The target was CTP:molybdopterin cytidylyltransferase from Euzebya.

Target sequence: MSAPGIRDVAGVVLAAGAGRRMGGPKALVELGGTPLVVMATRALVEGGCAPVGVVTGSAGDRVAGVLVNDAVGRGATIVPNDRWEEGQATSVAVGLSWAAGRGVGGVLLHLVDLPGVGPAAVARLLRAREEAHPGVQAWVATYGGHPRNPVLLAADAFEDVMAGLAGDRGARGWLDTHPEVVQHVACDDVAVPDDLDTPDDLDTWTRSTHEEIRR

Starting binder sequence: MRDEAEVSEDDLRELRFILRMLARLEERGLGSPGARAVFEALRRLAPRLIPEIIRAAEEEARRRQ

Co-folded model of the target and the binder:
């Protein structure tokens, strides 16, 4: 395999948060025996992103440890963010900077708290980019018509998105002010958009996953 | 014994991106969240960049005697 190029889309997992409402780093929370950061990394790799980076902050050594123990996850690059406490915007910026260094045509930003978003949704976003009108610079997964995550950004938008980062909105601020270059990609049939933020959410997800296996 | 922090083409490409962003953000003041994150990206690269800069400077000094 040759080095990544403009046809490739890098994957970035935003895994820096402390997980205060979970009582610890959300990246390390397990669903069905798998850490959430491993699930998100697998989704990006198996969906077709290359290379894949994981932006870490809280508990970065432990996150690296669970990734190296996973057959897919050990191929991911750890991208440390020592400013993670300042908000998600700093993690997005570190991820965008890393992606800009890869020589790729875009970056797909994924979150650890979306366990229902797997390789099929990732692949759909990548296909939408390949087929898009040249003026499109962002592809946003929608569920019930509502734009959410993950988000794919064309490389020619990296500087503008970076310059517009503020607070806890990540790339959403730029997306909201540039709708003319944003394509919505319906993911309702391939993903479940619910986030996992609390122990109650984890219990709900655990029950839902167990019931899906039985079907 | 060799310092194993080698500068790659990817590192140089990222550095070029960082420098463009710093120039762009300078107009608005370098205290913004975006500027701080760009500094963090540079800090992450520094272990590989600084030794290479030193190595290049030492090589230049040897050529001039």
């Amino acid at each position: 395999m040759s080095a990544p190029g403009i046809r490739d889309v890098a994957g970035v997992v935003l895994a820096a948060g402390a997980g205060r409402r979970m009582g610890g780093p959300k990246a390390l929370v397990e669903l069905g025996g798998t850490p959430l950061v491993v699930m998100a990394t697998r989704a990006l790799v198996e969906g077709g992103c290359a290379p894949v980076g994981v932006v870490t902050g809280s508990a970065g050594d432990r996150v690296a440890g669970v990734l190296v123990n996973d057959a897919v996850g050990r191929g991911a690059t750890i991208v440390p963010n020592d400013r993670w406490e300042e908000g998600q915007a700093t993690s997005v910026a570190v991820g965008l900077s890393w992606a800009a260094g890869r020589g790729v045509g875009g970056v797909l930003l994924h979150l650890v708290d979306l366990p229902g978003v797997g390789p099929a949704a990732v692949a759909r976003l990548l296909r939408a980019r390949e087929e898009a009108h040249p003026g499109v610079q962002a592809w946003v997964a929608t569920y019930g018509g509502h734009p959410r995550n993950p988000v794919l950004l064309a490389a020619d938008a990296f500087e503008d998105v970076m310059a517009g980062l503020a607070g806890d909105r990540g790339a959403r601020g730029w997306l909201d002010t540039h709708p003319e270059v944003v394509q919505h990609v319906a993911c309702d049939d391939v993903a479940v958009p619910d986030d996992l933020d609390t122990p109650d959410d984890l219990d709900t997800w655990t029950r839902s996953t167990h019931e899906e296996i039985r079907r | 014994m060799r310092d194993e922090a080698e500068v790659s083409e990817d590192d140089l490409r990222e550095l070029r991106f960082i420098l463009r962003m710093l120039a762009r953000l300078e107009e608005r003041g370098l205290g913004s969240p975006g500027a701080r994150a760009v500094f963090e990206a540079l800090r992450r690269l520094a272990p590989r960049l600084i030794p290479e800069i030193i190595r290049a400077a030492e090589e230049e000094a040897r050529r001039r005697q």

All structures and binding effects described here came from computational prediction, not from measurement.

F17T+R24H was predicted to bind far worse than the starting design, which served as the baseline. In helix 1, the binder's Phe17 had nestled among target Ser97, Ala100, Phe158, Glu159 and Met162, while its Arg24 formed salt bridges with target Glu159 and Asp160. The mutant could not be placed reliably. Threonine was probably too small to replace the ring, and histidine too short and weakly charged to replace arginine.

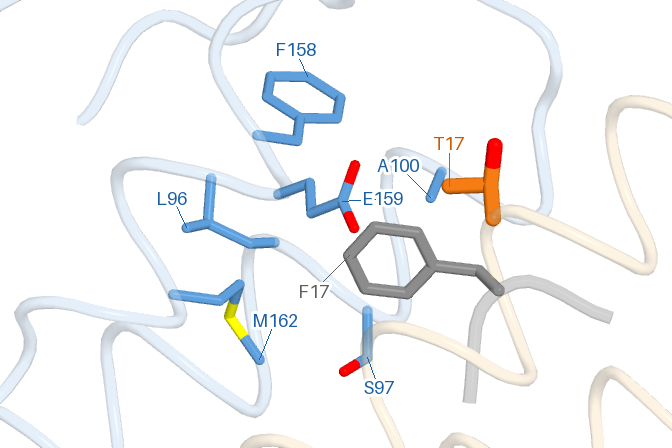
F17T near target Ser97, Ala100, Phe158 and Met162, with the old side chain gray, the new one orange and target residues blue. Only one of the repeated predictions is pictured each time, with dashes for its possible hydrogen bonds; some don't hold up in repeat predictions, and the text doesn't count them.

F17Y+M21R+R43E came out far behind in the prediction, with no dependable binding mode. It added a hydroxyl to the binder's Phe17 ring and put a charge in place of its Met21, which had rested against target Glu159, Met162 and Ala163. Polar groups in this largely nonpolar patch may have outweighed any relief from removing binder Arg43 from beside the like-charged target Arg83.

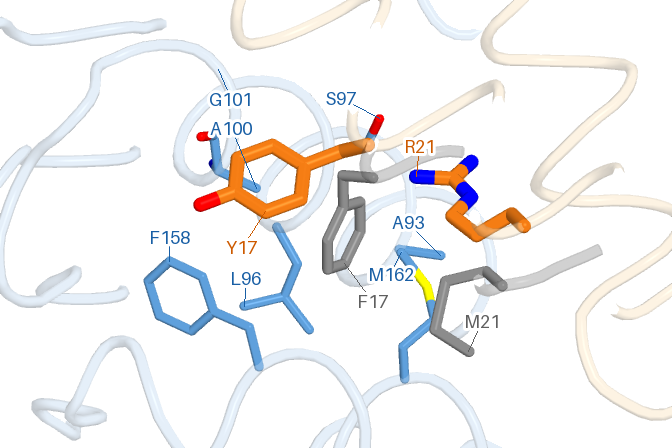
F17Y+M21R laid onto the baseline pose, near target Ser97, Ala100, Phe158 and Met162.

For R13N+R44K, predicted affinity was lower. Binder Arg13 had lain along target Gly101, Arg102 and Gly103, hydrogen bonding to the Gly101 backbone, whereas asparagine kept only the packing against Gly101. In helix 2, binder Lys44 merely grazed target Val79 and Pro80, where arginine had made fuller contact. Both replacements seemed to lack reach.

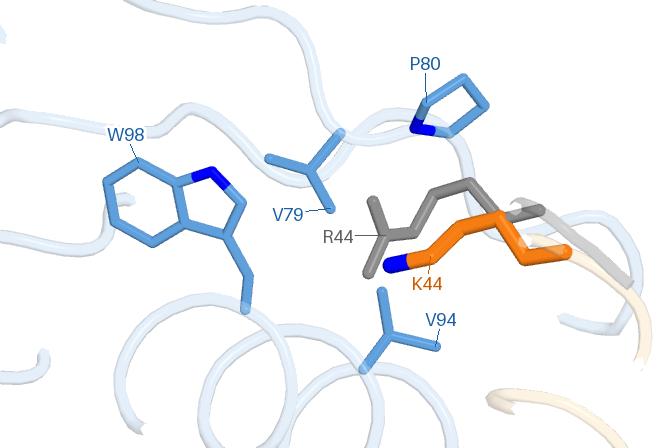
R44K beside target Val79, Pro80, Val94 and Trp98.

E14D+V38K was predicted to be strongly deleterious. Binder Glu14 had formed hydrogen bonds with target Ser97 and the Trp98 backbone, plus a salt bridge with Arg102, and binder Val38 had touched target Met162. No convincing complex emerged. Aspartate may have been too short for that network, and lysine brought a charge to a hydrophobic contact.

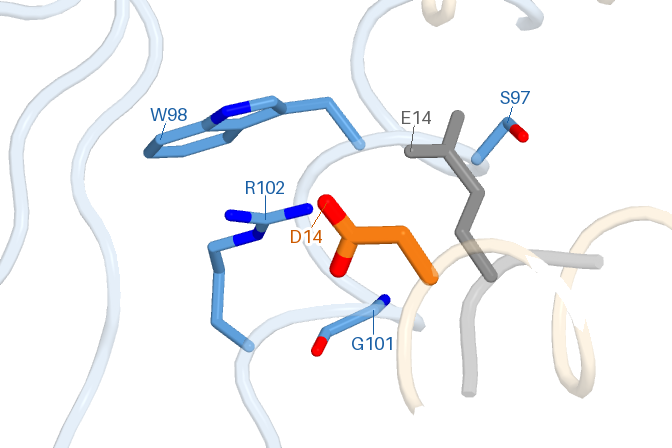
E14D laid onto the baseline pose, beside target Ser97, Trp98 and Arg102.

With P33N+A41I+R44K, predicted binding was much weaker, and the binder's placement was uncertain. Its Pro33 and Ala41 had only brushed target Leu165 and Ser97, respectively, while its Arg44 leaned on target Val79 and Pro80. These modest contacts did not explain so large a loss.

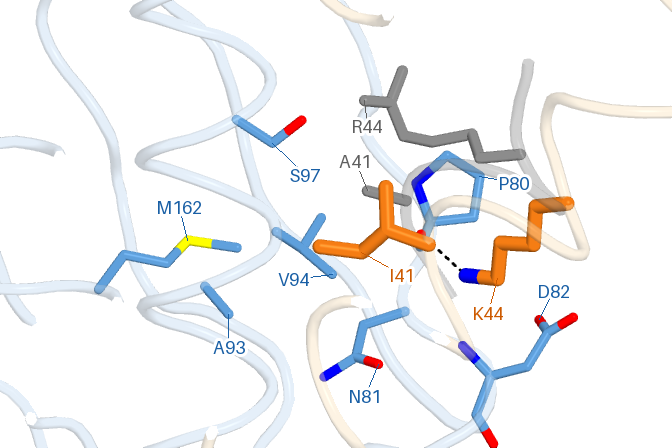
A41I+R44K near target Pro80, Asp82, Val94 and Ser97.

E14Q+A41E+R44E was predicted to bind better and became the baseline. Binder Gln14 kept the hydrogen bond to target Ser97 and met Arg102 with a hydrogen bond instead of a salt bridge. Binder Glu41 settled against target Arg83 and Val94, and binder Glu44 traded the contacts with target Val79 and Pro80 for a salt bridge to Arg83. The pose shifted, bringing binder Val38 onto target Ala89 and Ala93 and separating binder Arg43 from target Arg83, though binder Arg2 approached the like-charged target Arg102. A more acidic helix 2 plausibly suited Arg83, but no single edit could be credited.

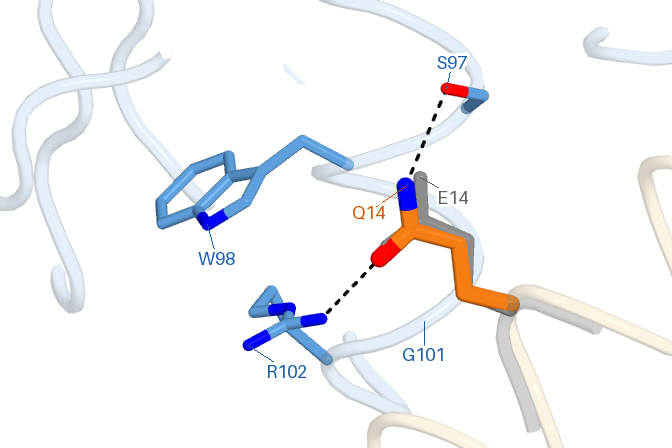
E14Q beside target Ser97, Trp98, Gly101 and Arg102.

I18V+A35P+R48Q fell far behind the new baseline in the prediction and gave no trustworthy pose. Binder Ile18 had contacted target Ser97, binder Ala35 had shared a backbone hydrogen bond with target Ala166, and binder Arg48 had paired with target Asp82. Valine offered less bulk, proline had no amide hydrogen to donate and glutamine had no charge, so each could have contributed.

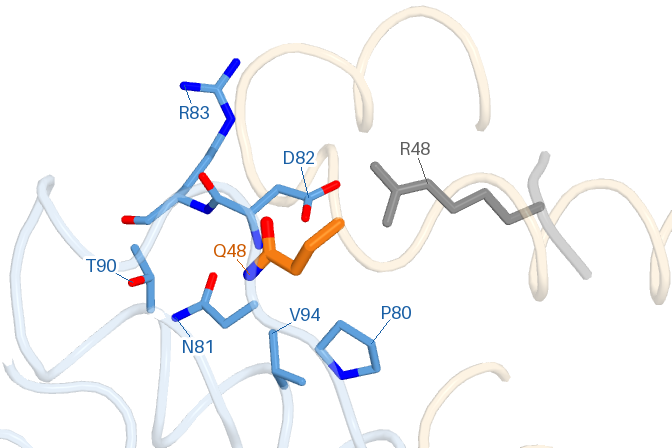
R48Q laid onto the baseline pose, near target Pro80, Asp82 and Arg83.

Predicted affinity dropped steeply for R13T+F17N, which had no well-defined position on the target. Threonine was probably too short to reach the target's Gly101 backbone as binder Arg13 had. Small, polar asparagine was likewise unlikely to fill the space that binder Phe17 had occupied between target Ala100, Phe158 and Met162.

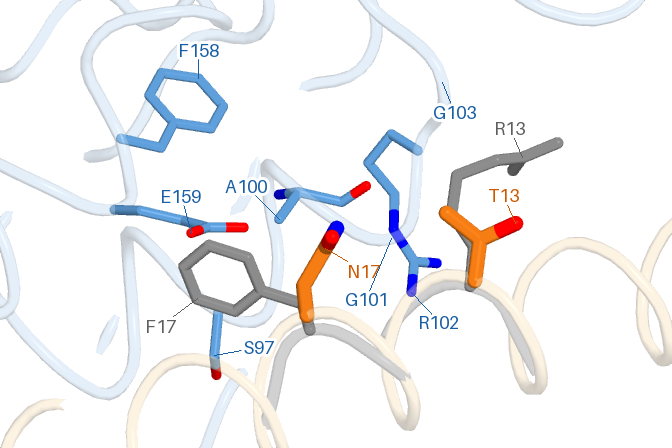
R13T+F17N laid onto the baseline pose, near target Ala100, Gly101, Gly103 and Phe158.

Q14L+I18L was predicted to bind much worse. Binder Leu14 still touched target Ser97 but could not make glutamine's hydrogen bonds to Ser97 and Arg102, and binder Leu18 only skimmed the serine that isoleucine had pressed against. As the pose shifted, binder Phe17 lost target Ser97 and binder Val38 lost target Ala89. New contacts, such as binder Leu25 with target Ala163, apparently did not compensate.

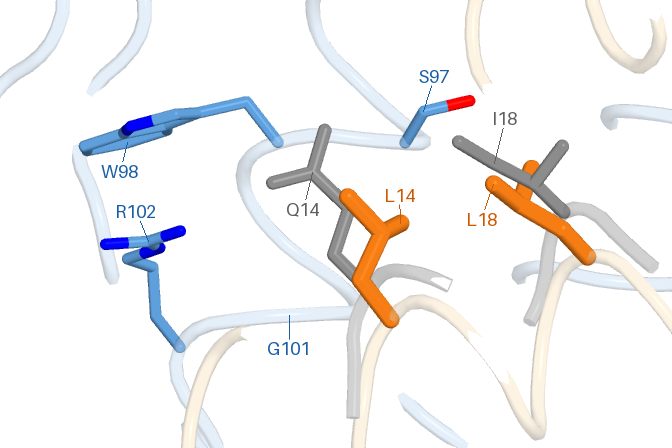
Q14L+I18L beside target Ser97, Trp98 and Arg102.

For M21A+L25Y+E41R, predicted binding was far weaker. Binder Tyr25 gained packing and a hydrogen bond to the target's Met162 backbone, but binder Ala21 kept only Met162 among methionine's former partners. Binder Arg41 hardly reached target Pro80 and Val94, and in the shifted pose binder Glu44 lost its salt bridge to target Arg83. Lost hydrophobic bulk and a reversed charge near Arg83 were both plausible causes.

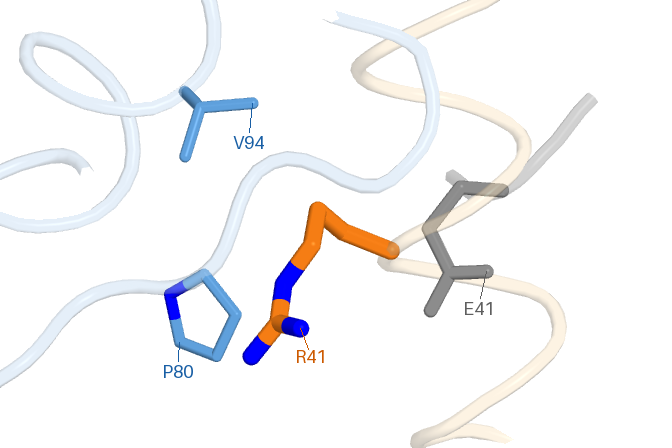
E41R near target Pro80 and Val94, with the old binder laid onto the new pose.

Q14D+E41I was predicted to be highly deleterious, and no reliable complex was found. Aspartate may have fallen short of target Ser97 and Arg102, the hydrogen-bond partners of binder Gln14. Isoleucine might have suited target Val94, but it removed the negative charge that binder Glu41 had held beside target Arg83.

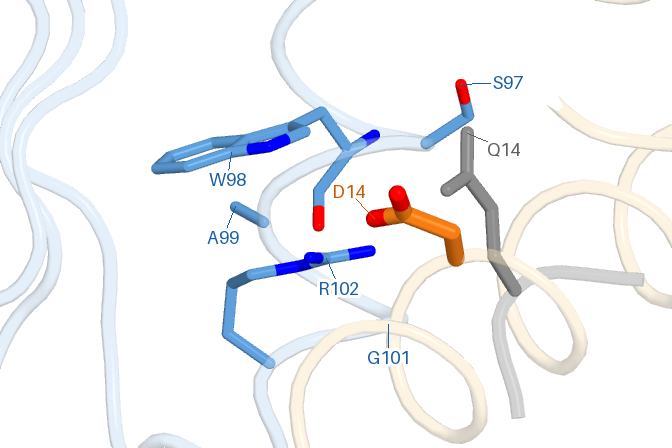
Q14D laid onto the baseline pose, beside target Ser97, Trp98 and Arg102.

The prediction put Q14F+E40I+E44M far behind the baseline and left its pose unresolved. All three edits replaced polar side chains with hydrophobic ones. This presumably cost the hydrogen bonds of binder Gln14 and deprived target Arg83 of two acidic partners, binder Glu40 and Glu44.

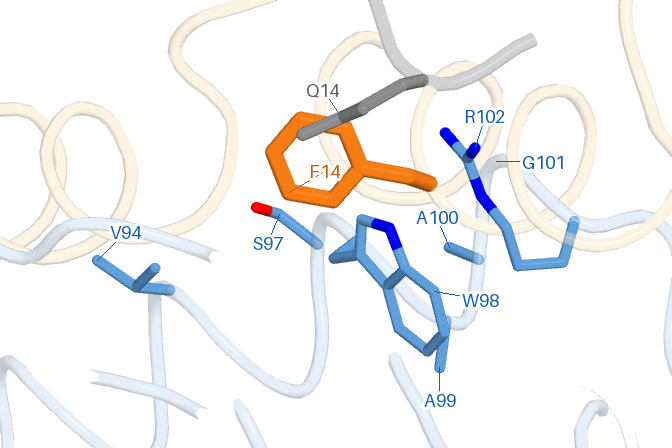
Q14F laid onto the baseline pose, near target Val94, Ser97, Trp98 and Arg102.

R28Q+G34S was predicted to be beneficial, and both edits joined the baseline. Binder Gln28 preserved arginine's hydrogen bond to the target's Ala163 backbone, with less packing. Binder Gly34 had scarcely met target Leu165 and Ala166, whereas serine sat against Ala166 and hydrogen bonded to the Gly167 backbone. A small polar side chain engaging this loop was a plausible source of the gain, although the edits were not tested separately.

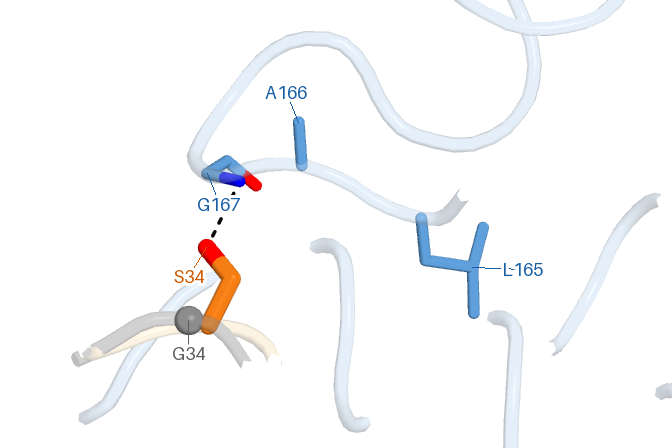
G34S beside target Leu165, Ala166 and Gly167.

R24Y+L25S+E40S had much lower predicted affinity than this baseline and no credible binding mode. Binder Arg24 had formed a salt bridge with target Asp160, binder Glu40 had lain against target Arg83, and binder Leu25 had made only glancing contact with target Ala163. Removing a complementary charge from each helix may have been the main cost.

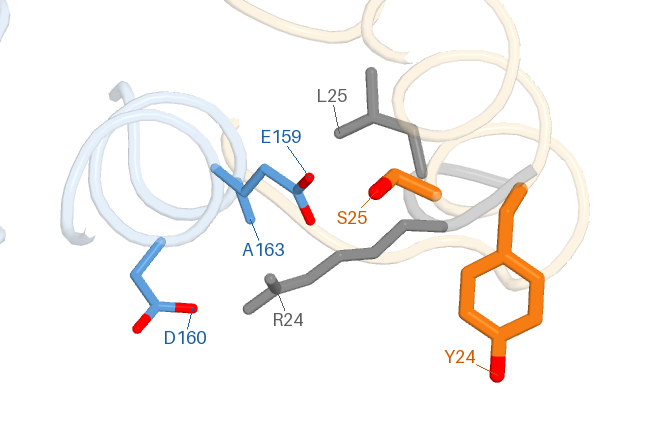
R24Y+L25S laid onto the baseline pose, near target Glu159, Asp160 and Ala163.

D10E+R13W+L42P was predicted to bind far worse, and in a different pose. The salt bridge from binder Asp10 to target Arg102 disappeared, as did the contact of binder Leu42 with target Met162, and neither replacement found a lasting partner. Binder Trp13 lay against target Ala3 instead of Gly101 and Gly103. Proline may also have distorted helix 2.

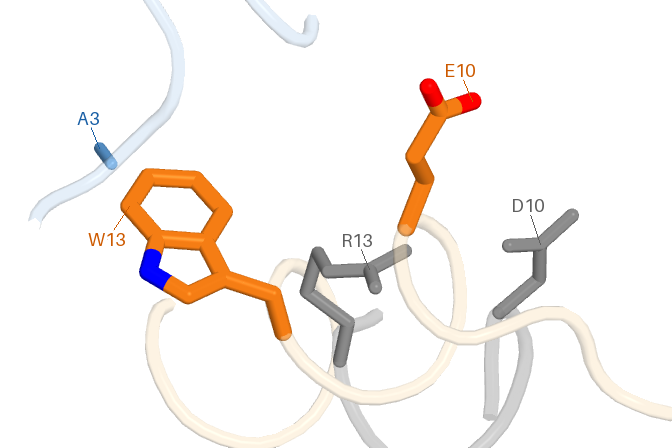
D10E+R13W with target Ala3, the old binder laid onto the new pose.

Predicted binding weakened sharply with D10N+Q14L+R24K, which could not be positioned with confidence. Binder Asp10 and Gln14 had both engaged target Arg102, and the edits removed the charge of one and the hydrogen-bonding group of the other, a likely reason for the loss. Lysine kept the charge of binder Arg24 but may not have reproduced its fit against target Asp160 and Ala163.

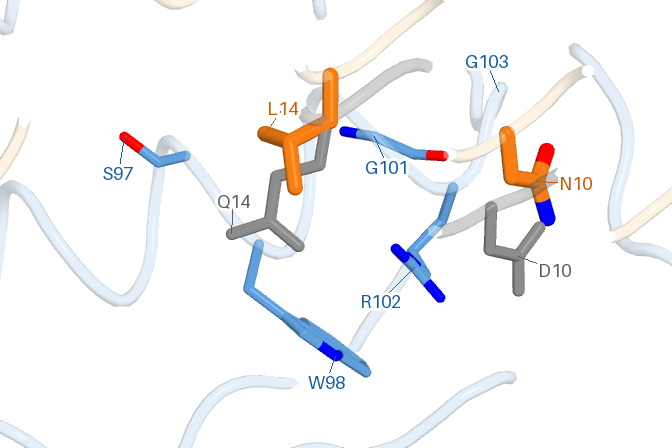
D10N+Q14L beside target Ser97, Trp98, Gly101 and Arg102.

The best design overall was E14Q+R28Q+G34S+A41E+R44E. It had a confidently modelled interface and was predicted to bind far better than the starting design.

Final binder sequence: MRDEAEVSEDDLRQLRFILRMLARLEEQGLGSPSARAVFEELRELAPRLIPEIIRAAEEEARRRQ

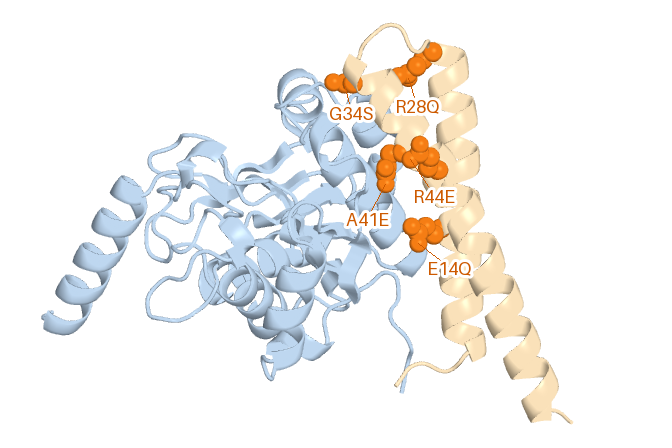
The whole final complex, with the target pale blue, the binder pale orange and side chains that differ from the start as orange spheres.

Taken together, the predictions favored a hydrophobic center bordered by well-matched polar groups, although every mutant combined edits and individual roles remained inferences. The center called for phenylalanine at binder position 17, against target Ala100, Phe158 and Met162, supported by the binder's nonpolar Ile18, Met21, Val38 and Leu42. Along helix 1, the favored arrangement had binder Asp10 facing target Arg102, binder Arg13 reaching the target's Gly101 backbone, and a long hydrogen-bonding residue such as binder Gln14 linking target Ser97 and Arg102. The binder's basic Arg20 and Arg24 matched target Glu159 and Asp160, and its Gln28 bonded to the target's Ala163 backbone.

On helix 2, the predictions favored acidic residues at 40, 41 and 44 around target Arg83, arginine at 48 for target Asp82, and serine at 34 beside the target's Ala166 and Gly167. They argued against shrinking binder positions 17 and 21 or making them polar, placing aspartate or a hydrophobic residue at 14, removing the complementary charges, and introducing proline at 35 or 42.